Student: The target is an Arf-GAP domain-containing protein from Euteleostomi.

Target sequence: SAAEPYKVLSRTVQRLPGNDVCCDCGSSEPTWLSTNLGILTCIECSGIHREMGVHISRIQSLELDKLGTSELLLAKNVGNNTNAIISFFMAESIVYI

Starting minibinder: SAEKKRKIIFLKVKMILLFQRYQAVQARRRRNGGDDEEAIAEEREIMRQMMETIEEHRRVARQ

Tutor: All structures and outcomes here are computed predictions about the interface, not measurements.

Student: Is Q20Y in the binder harmful or helpful?

Tutor: Helpful, the prediction says. Q20, in the binder's first helix, hydrogen-bonds to the backbone of target N36. Tyrosine bonds to the backbone of target L37 instead and also rests against that leucine. The gain probably comes from pairing a polar tip with a ring that covers nonpolar surface. This mutant becomes the reference, the design that further swaps build on and are compared with.

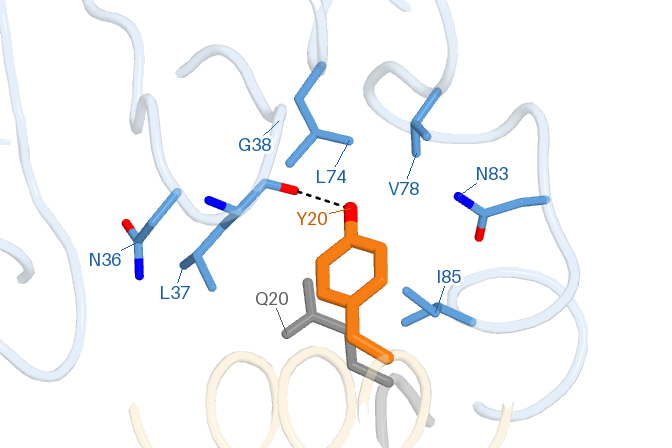
Q20Y, with the old side chain in gray, the new one in orange, and target residues including N36 and L37 in blue. Here and below, any dashes link polar atoms that lie close in one sampled model; the description keeps to bonds found in a majority of the models.

Student: Does the Y20R/H57F mutant enhance binding to the target?

Tutor: No, it reduces predicted binding. Arginine returns to the backbone of target N36 and gives up both interactions with L37. F57, in the binder's second helix, gains contact with target M90 and I94. Losing the tyrosine may outweigh that gain, though the two swaps aren't separated. The reference stays.

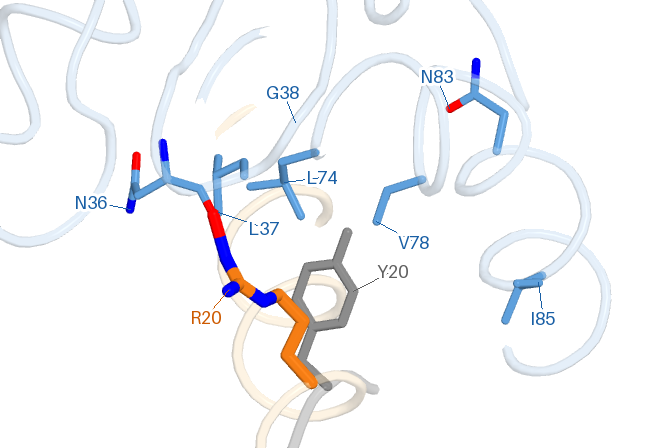
Y20R beside target N36, L37 and L74.

Student: Briefly: I8L/I54N and binding?

Tutor: A predicted improvement. Binder position 8 has no steady target contact with either side chain. In the second helix, N54 meets target M90, where isoleucine made no lasting contact, and binder K12 now leans on target N83. Neither swap can take the credit alone, and both enter the reference.

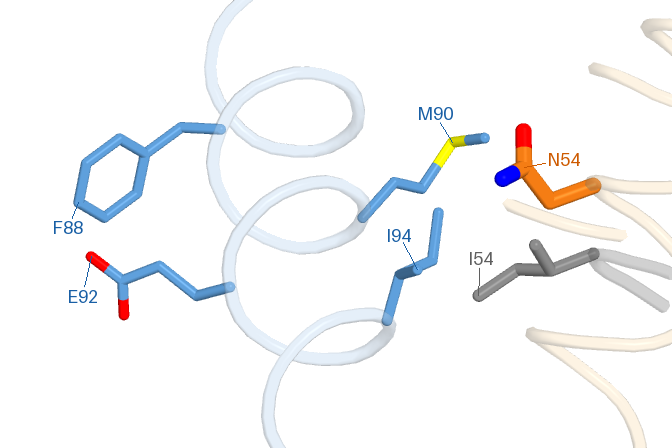
I54N near target M90 and I94.

Student: Does K5F/V13E hurt or help?

Tutor: It is predicted to hurt badly. In the reference, binder K5 forms a salt bridge with target E44, and binder V13 sits against target L37 and M52. The mutant can't be placed reliably on the target, so its contacts are unknown. Removing a charge pair and pushing a carboxylate against nonpolar residues could both be costly. Neither swap is kept.

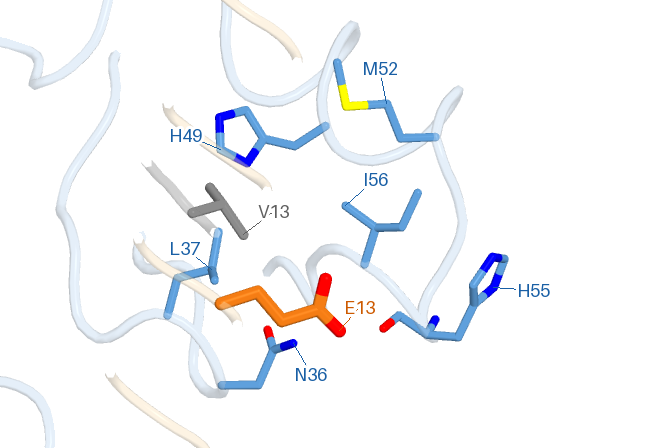
V13E with target L37, H49 and M52.

Student: Does F10M/L17I strengthen binding?

Tutor: No, modelled binding weakens. Methionine at binder position 10 still touches target M52, as phenylalanine does. At 17, leucine spans target L37 and I56, whereas isoleucine reaches only L37. Branching closer to the backbone may fit this patch less well, though losing the ring at 10 could also matter. The reference keeps F10 and L17.

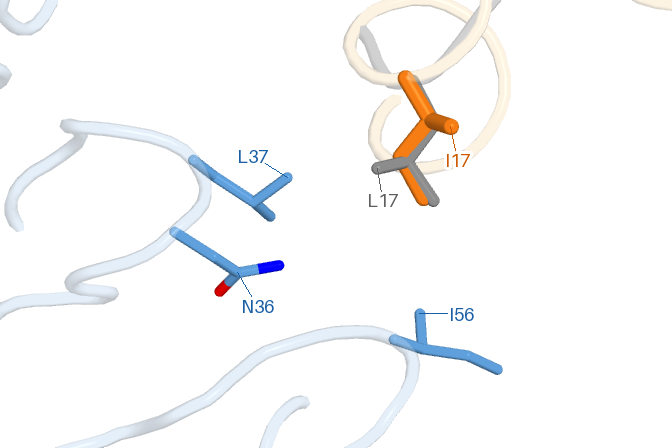
L17I alongside target N36, L37 and I56.

Student: In short, what does K12R/Y20L do to binding?

Tutor: Impairs it, by prediction. Binder K12 hydrogen-bonds to target N83 and the backbone of C23, and forms a salt bridge with D24. Here arginine only grazes those residues. Leucine at 20 has no hydroxyl to bond with the backbone of target L37 and hardly reaches that loop. Both sites loosen, and the pair is dropped.

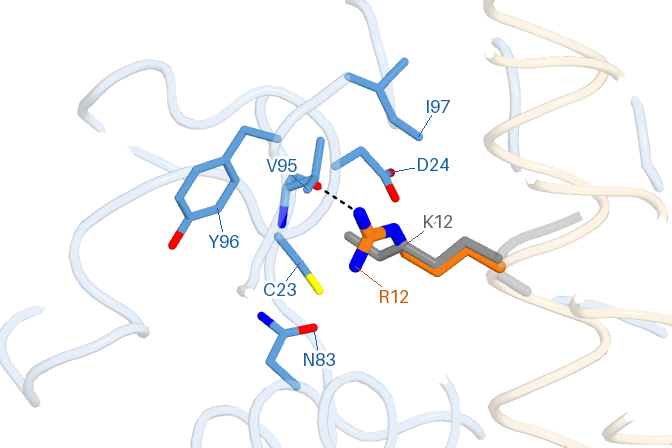
K12R with target C23, D24, N83 and I97.

Student: Is K12R alone harmful or helpful?

Tutor: Neither, apparently: predicted binding is about the same. Arginine now keeps the bond to target C23 and the salt bridge with D24, though the N83 contacts go and binder M15 leaves target I86. Either positive side chain seems workable, which points to Y20L, alone or in combination, as the trouble in the previous mutant. The reference retains lysine.

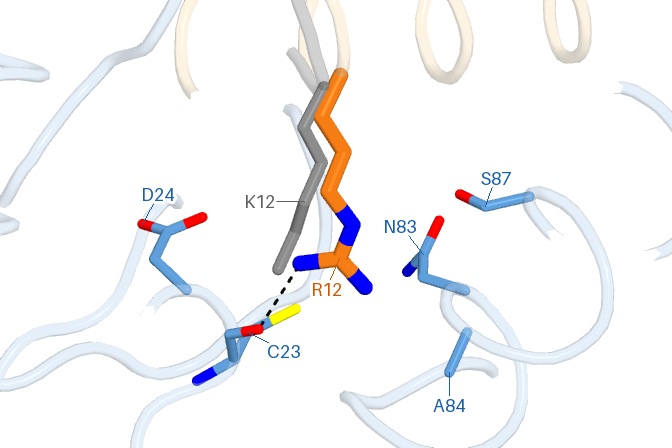
K12R with target C23, D24, N83 and S87.

Student: Does the V13S/Q23L mutant bind better?

Tutor: Yes, it is expected to. The local contacts don't explain why: serine only brushes target L37 and M52, which valine rests against, and binder position 23 makes no steady contact before or after. Elsewhere, binder F10 gains target I56 and binder M47 gains target F89 and S93, while binder N54 loses target M90. Perhaps a smaller residue at 13 lets the helices settle differently. Both swaps join the reference.

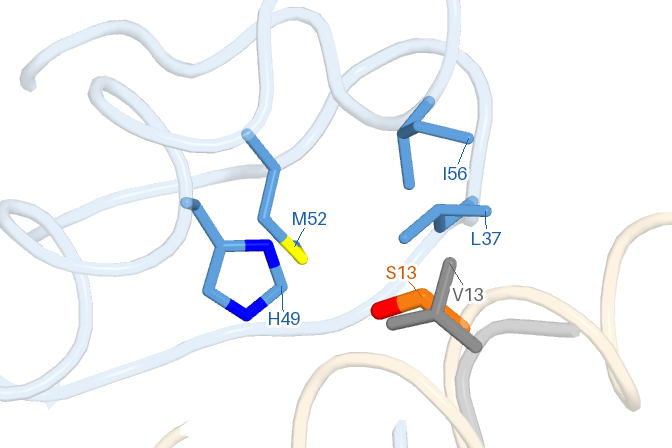
V13S amid target L37, H49, M52 and I56.

Student: Briefly: L17Y/Y20W and binding?

Tutor: A large predicted loss. Tyrosine at 17 keeps target I56 but loses L37. Tryptophan at 20 preserves the backbone bond to target L37, yet its ring lies against L74 and V78 rather than L37 and L74. Binder K5 and I9 also lose contacts farther along the helix, suggesting that the larger rings displace it. The reference is unchanged.

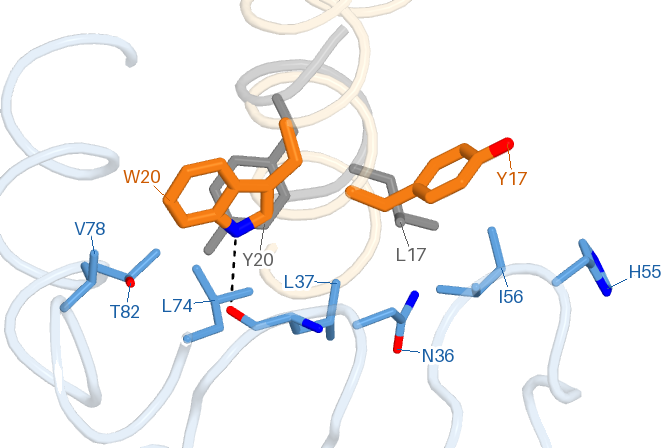
L17Y and Y20W near target L37, I56, L74 and V78.

Student: Is M47Y a hindrance or a help?

Tutor: Neither, according to the prediction. M47, in the binder's second helix, touches target F89 and S93, while tyrosine touches only F89. A ring seems an adequate substitute beside that phenylalanine, but brings no advantage, so methionine stays.

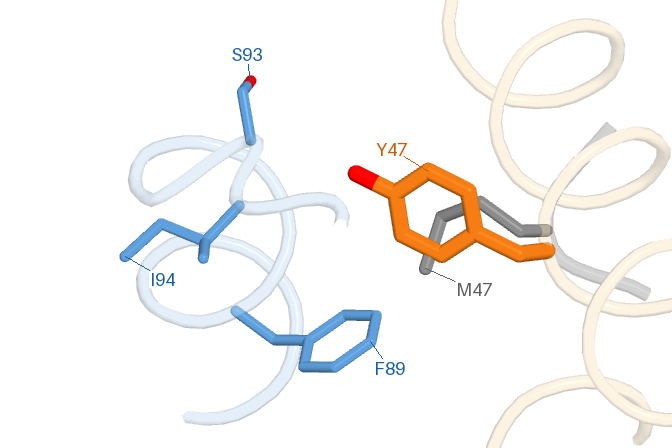
M47Y next to target F89, S93 and I94.

Student: Does S13Q/Y22I enhance binding?

Tutor: No, computed binding falls sharply. No dependable bound arrangement emerges, so only the old contacts offer clues. Binder S13 lies close to target L37, H49, M52 and I56, where a longer polar side chain may not fit. Replacing binder Y22 also removes an aromatic partner for target F89. Either could be responsible, and neither is carried forward.

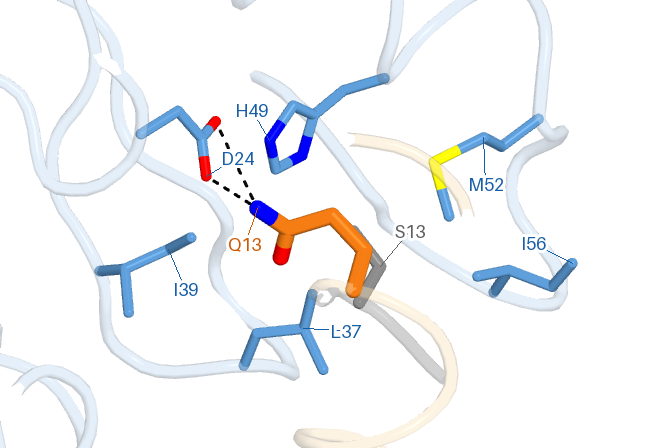
S13Q among target L37, H49, M52 and I56.

Student: K12Y/M47Y and binding?

Tutor: Greatly impaired, in the prediction. Y47 again touches target F89 alone, and since that swap is neutral by itself, suspicion falls on K12Y. Tyrosine lies against target C23 and N83 and bonds to the N83 backbone, but loses the C23 backbone bond and the D24 salt bridge. Lysine and arginine can both supply those, so positive charge probably matters here. The reference stands.

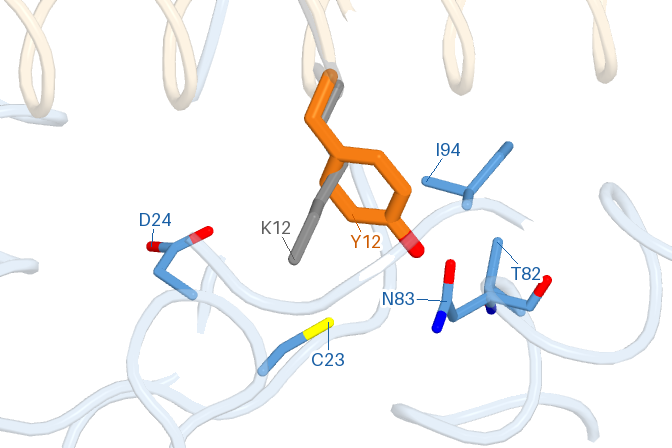
K12Y beside target C23, D24 and N83.

Student: Is F10L harmful or helpful?

Tutor: Neither, as modelled. Leucine covers target M52 and I56 just as phenylalanine does, and binder K14 picks up a contact with target I56. This patch appears to accept a suitably shaped hydrophobic side chain without requiring a ring. F10 remains in the reference.

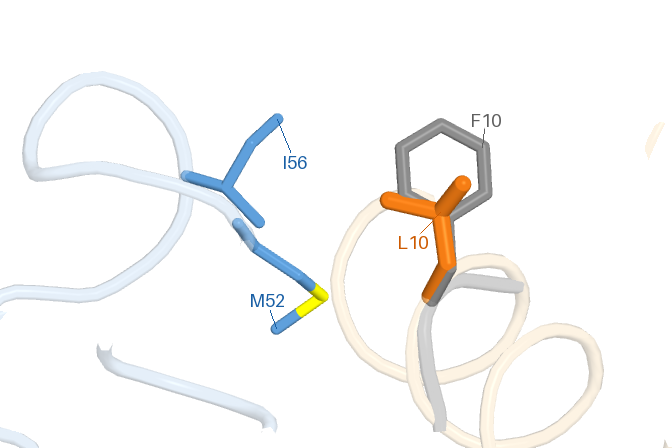
F10L with target M52 and I56.

Student: Does the M51D mutant improve binding?

Tutor: No, predicted binding is essentially unaltered. Binder M51 rests on target M90 and I97, while aspartate has no steady partner, and binder M47 loses its contacts too. Meanwhile binder L8 and I9 reach target I97, so the first helix may compensate for the second. The swap isn't adopted.

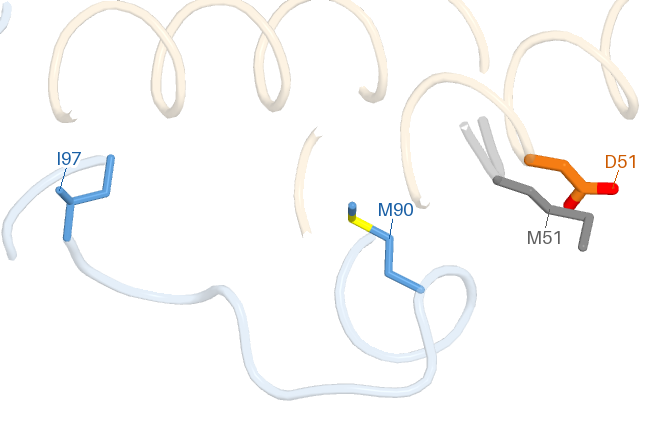
M51D near target M90 and I97.

Student: Briefly: K5R/F10Y and binding?

Tutor: No real predicted effect. Arginine at 5 stays against target I48 but lacks lysine's salt bridge with E44. Tyrosine at 10 keeps target M52 and I56. That salt bridge therefore looks dispensable, at least in this pairing. The reference stays as it is.

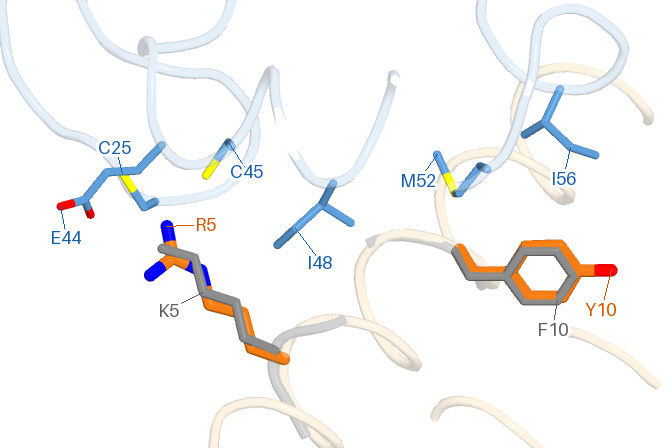
K5R and F10Y with target E44, I48, M52 and I56.

Student: Does S13A/F19V harm or help?

Tutor: Neither, going by the prediction. Alanine, like serine, only skims target L37, M52 and I56. Binder F19 spans target I85, I86 and F89, whereas valine reaches just F89. New contacts from binder K5, L8 and I9 to target I97 may offset that loss, or the two swaps may cancel. Neither is retained.

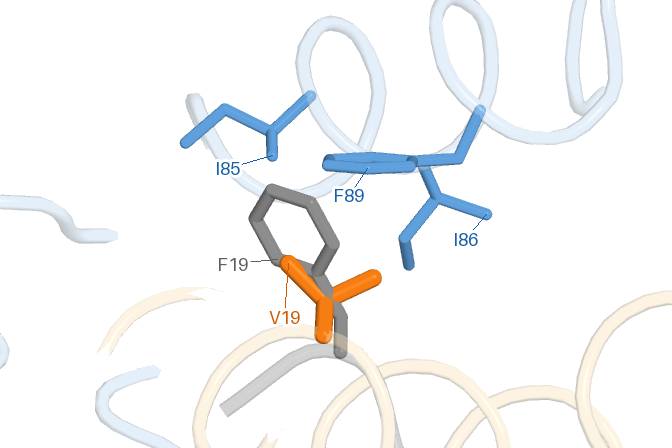
F19V alongside target I85, I86 and F89.

Student: Does K5P/R6M make binding stronger?

Tutor: No, it is predicted to weaken it. Proline at 5 loses target E44 and I48, and may disturb the binder's helix because it lacks a backbone amide hydrogen. Methionine at 6 still touches target I48 and E51 but cannot form arginine's salt bridge with E51. Losing both charge pairs is a plausible cost, and the mutant is set aside.

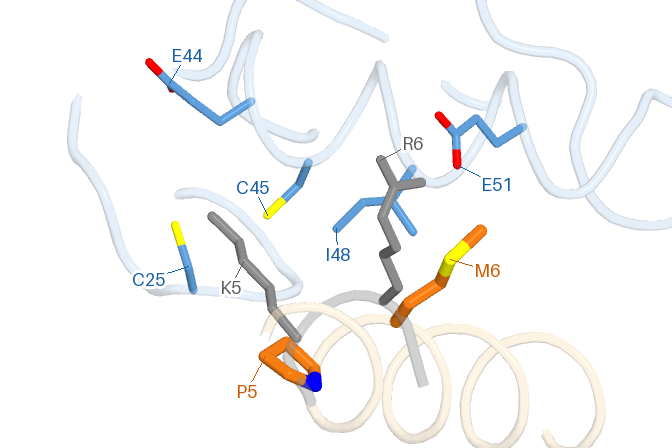
K5P and R6M near target E44, I48 and E51.

Student: In short, I9M/S13T and binding?

Tutor: Much worse, as computed. Methionine at 9 keeps target D24, C45 and I48 but loses H49. Threonine at 13 presses on target L37, M52 and I56, which serine only brushes, while binder I16, Y20 and M47 lose contacts. The helix may be nudged out of place. Still, the similarly sized valine is tolerated at 13 in earlier designs, so I9M may share the blame. Both swaps are discarded.

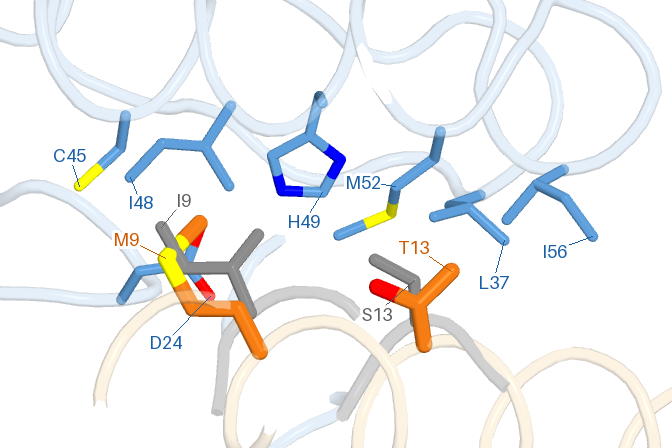
I9M and S13T with target D24, L37, I48, H49 and M52.

Student: Which design comes out best overall?

Tutor: The reference carrying I8L/V13S/Q20Y/Q23L/I54N. It is predicted to bind far better than the starting design, and its interface is modelled with confidence.

Final sequence: SAEKKRKLIFLKSKMILLFYRYLAVQARRRRNGGDDEEAIAEEREIMRQMMETNEEHRRVARQ

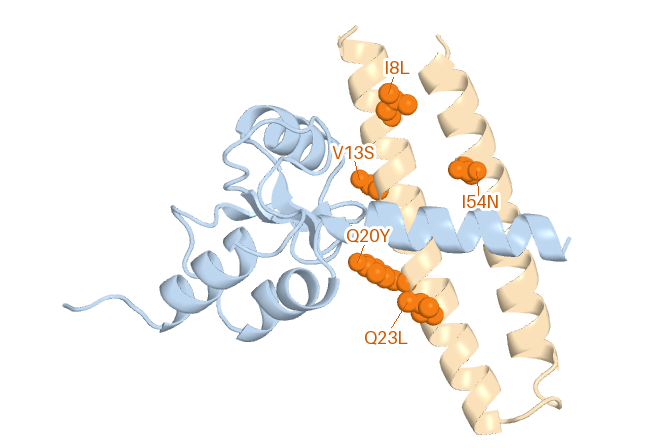
The whole final complex, with the target in pale blue, the binder in pale orange and the side chains that differ from the start as orange spheres.

Student: So what does this target want from a binder?

Tutor: The predictions favor a first helix with a hydrophobic face and a few polar anchors. Binder I9, F10, I16 and L17 cover the surface around target L37, I48, M52 and I56. Binder M15, F19 and Y22 meet the target helix bearing I86 and F89, supported by M47, M50 and M51 from the binder's second helix.

The clearest preferences on the binder are tyrosine at 20, which both bonds to and rests against target L37, and a positive side chain at 12, facing target C23 and D24. Evidence from paired swaps also favors a small residue at 13, isoleucine at 9, leucine at 17, and positive residues at 5 and 6 near target E44 and E51. Position 10 accepts phenylalanine, leucine or tyrosine, and 47 and 51 tolerate the swaps tried.

The predictions argue against losing the charge at 12 and, less certainly because those swaps come in pairs, against long polar or charged side chains at 13, enlarging 17 and 20 together, and proline at 5.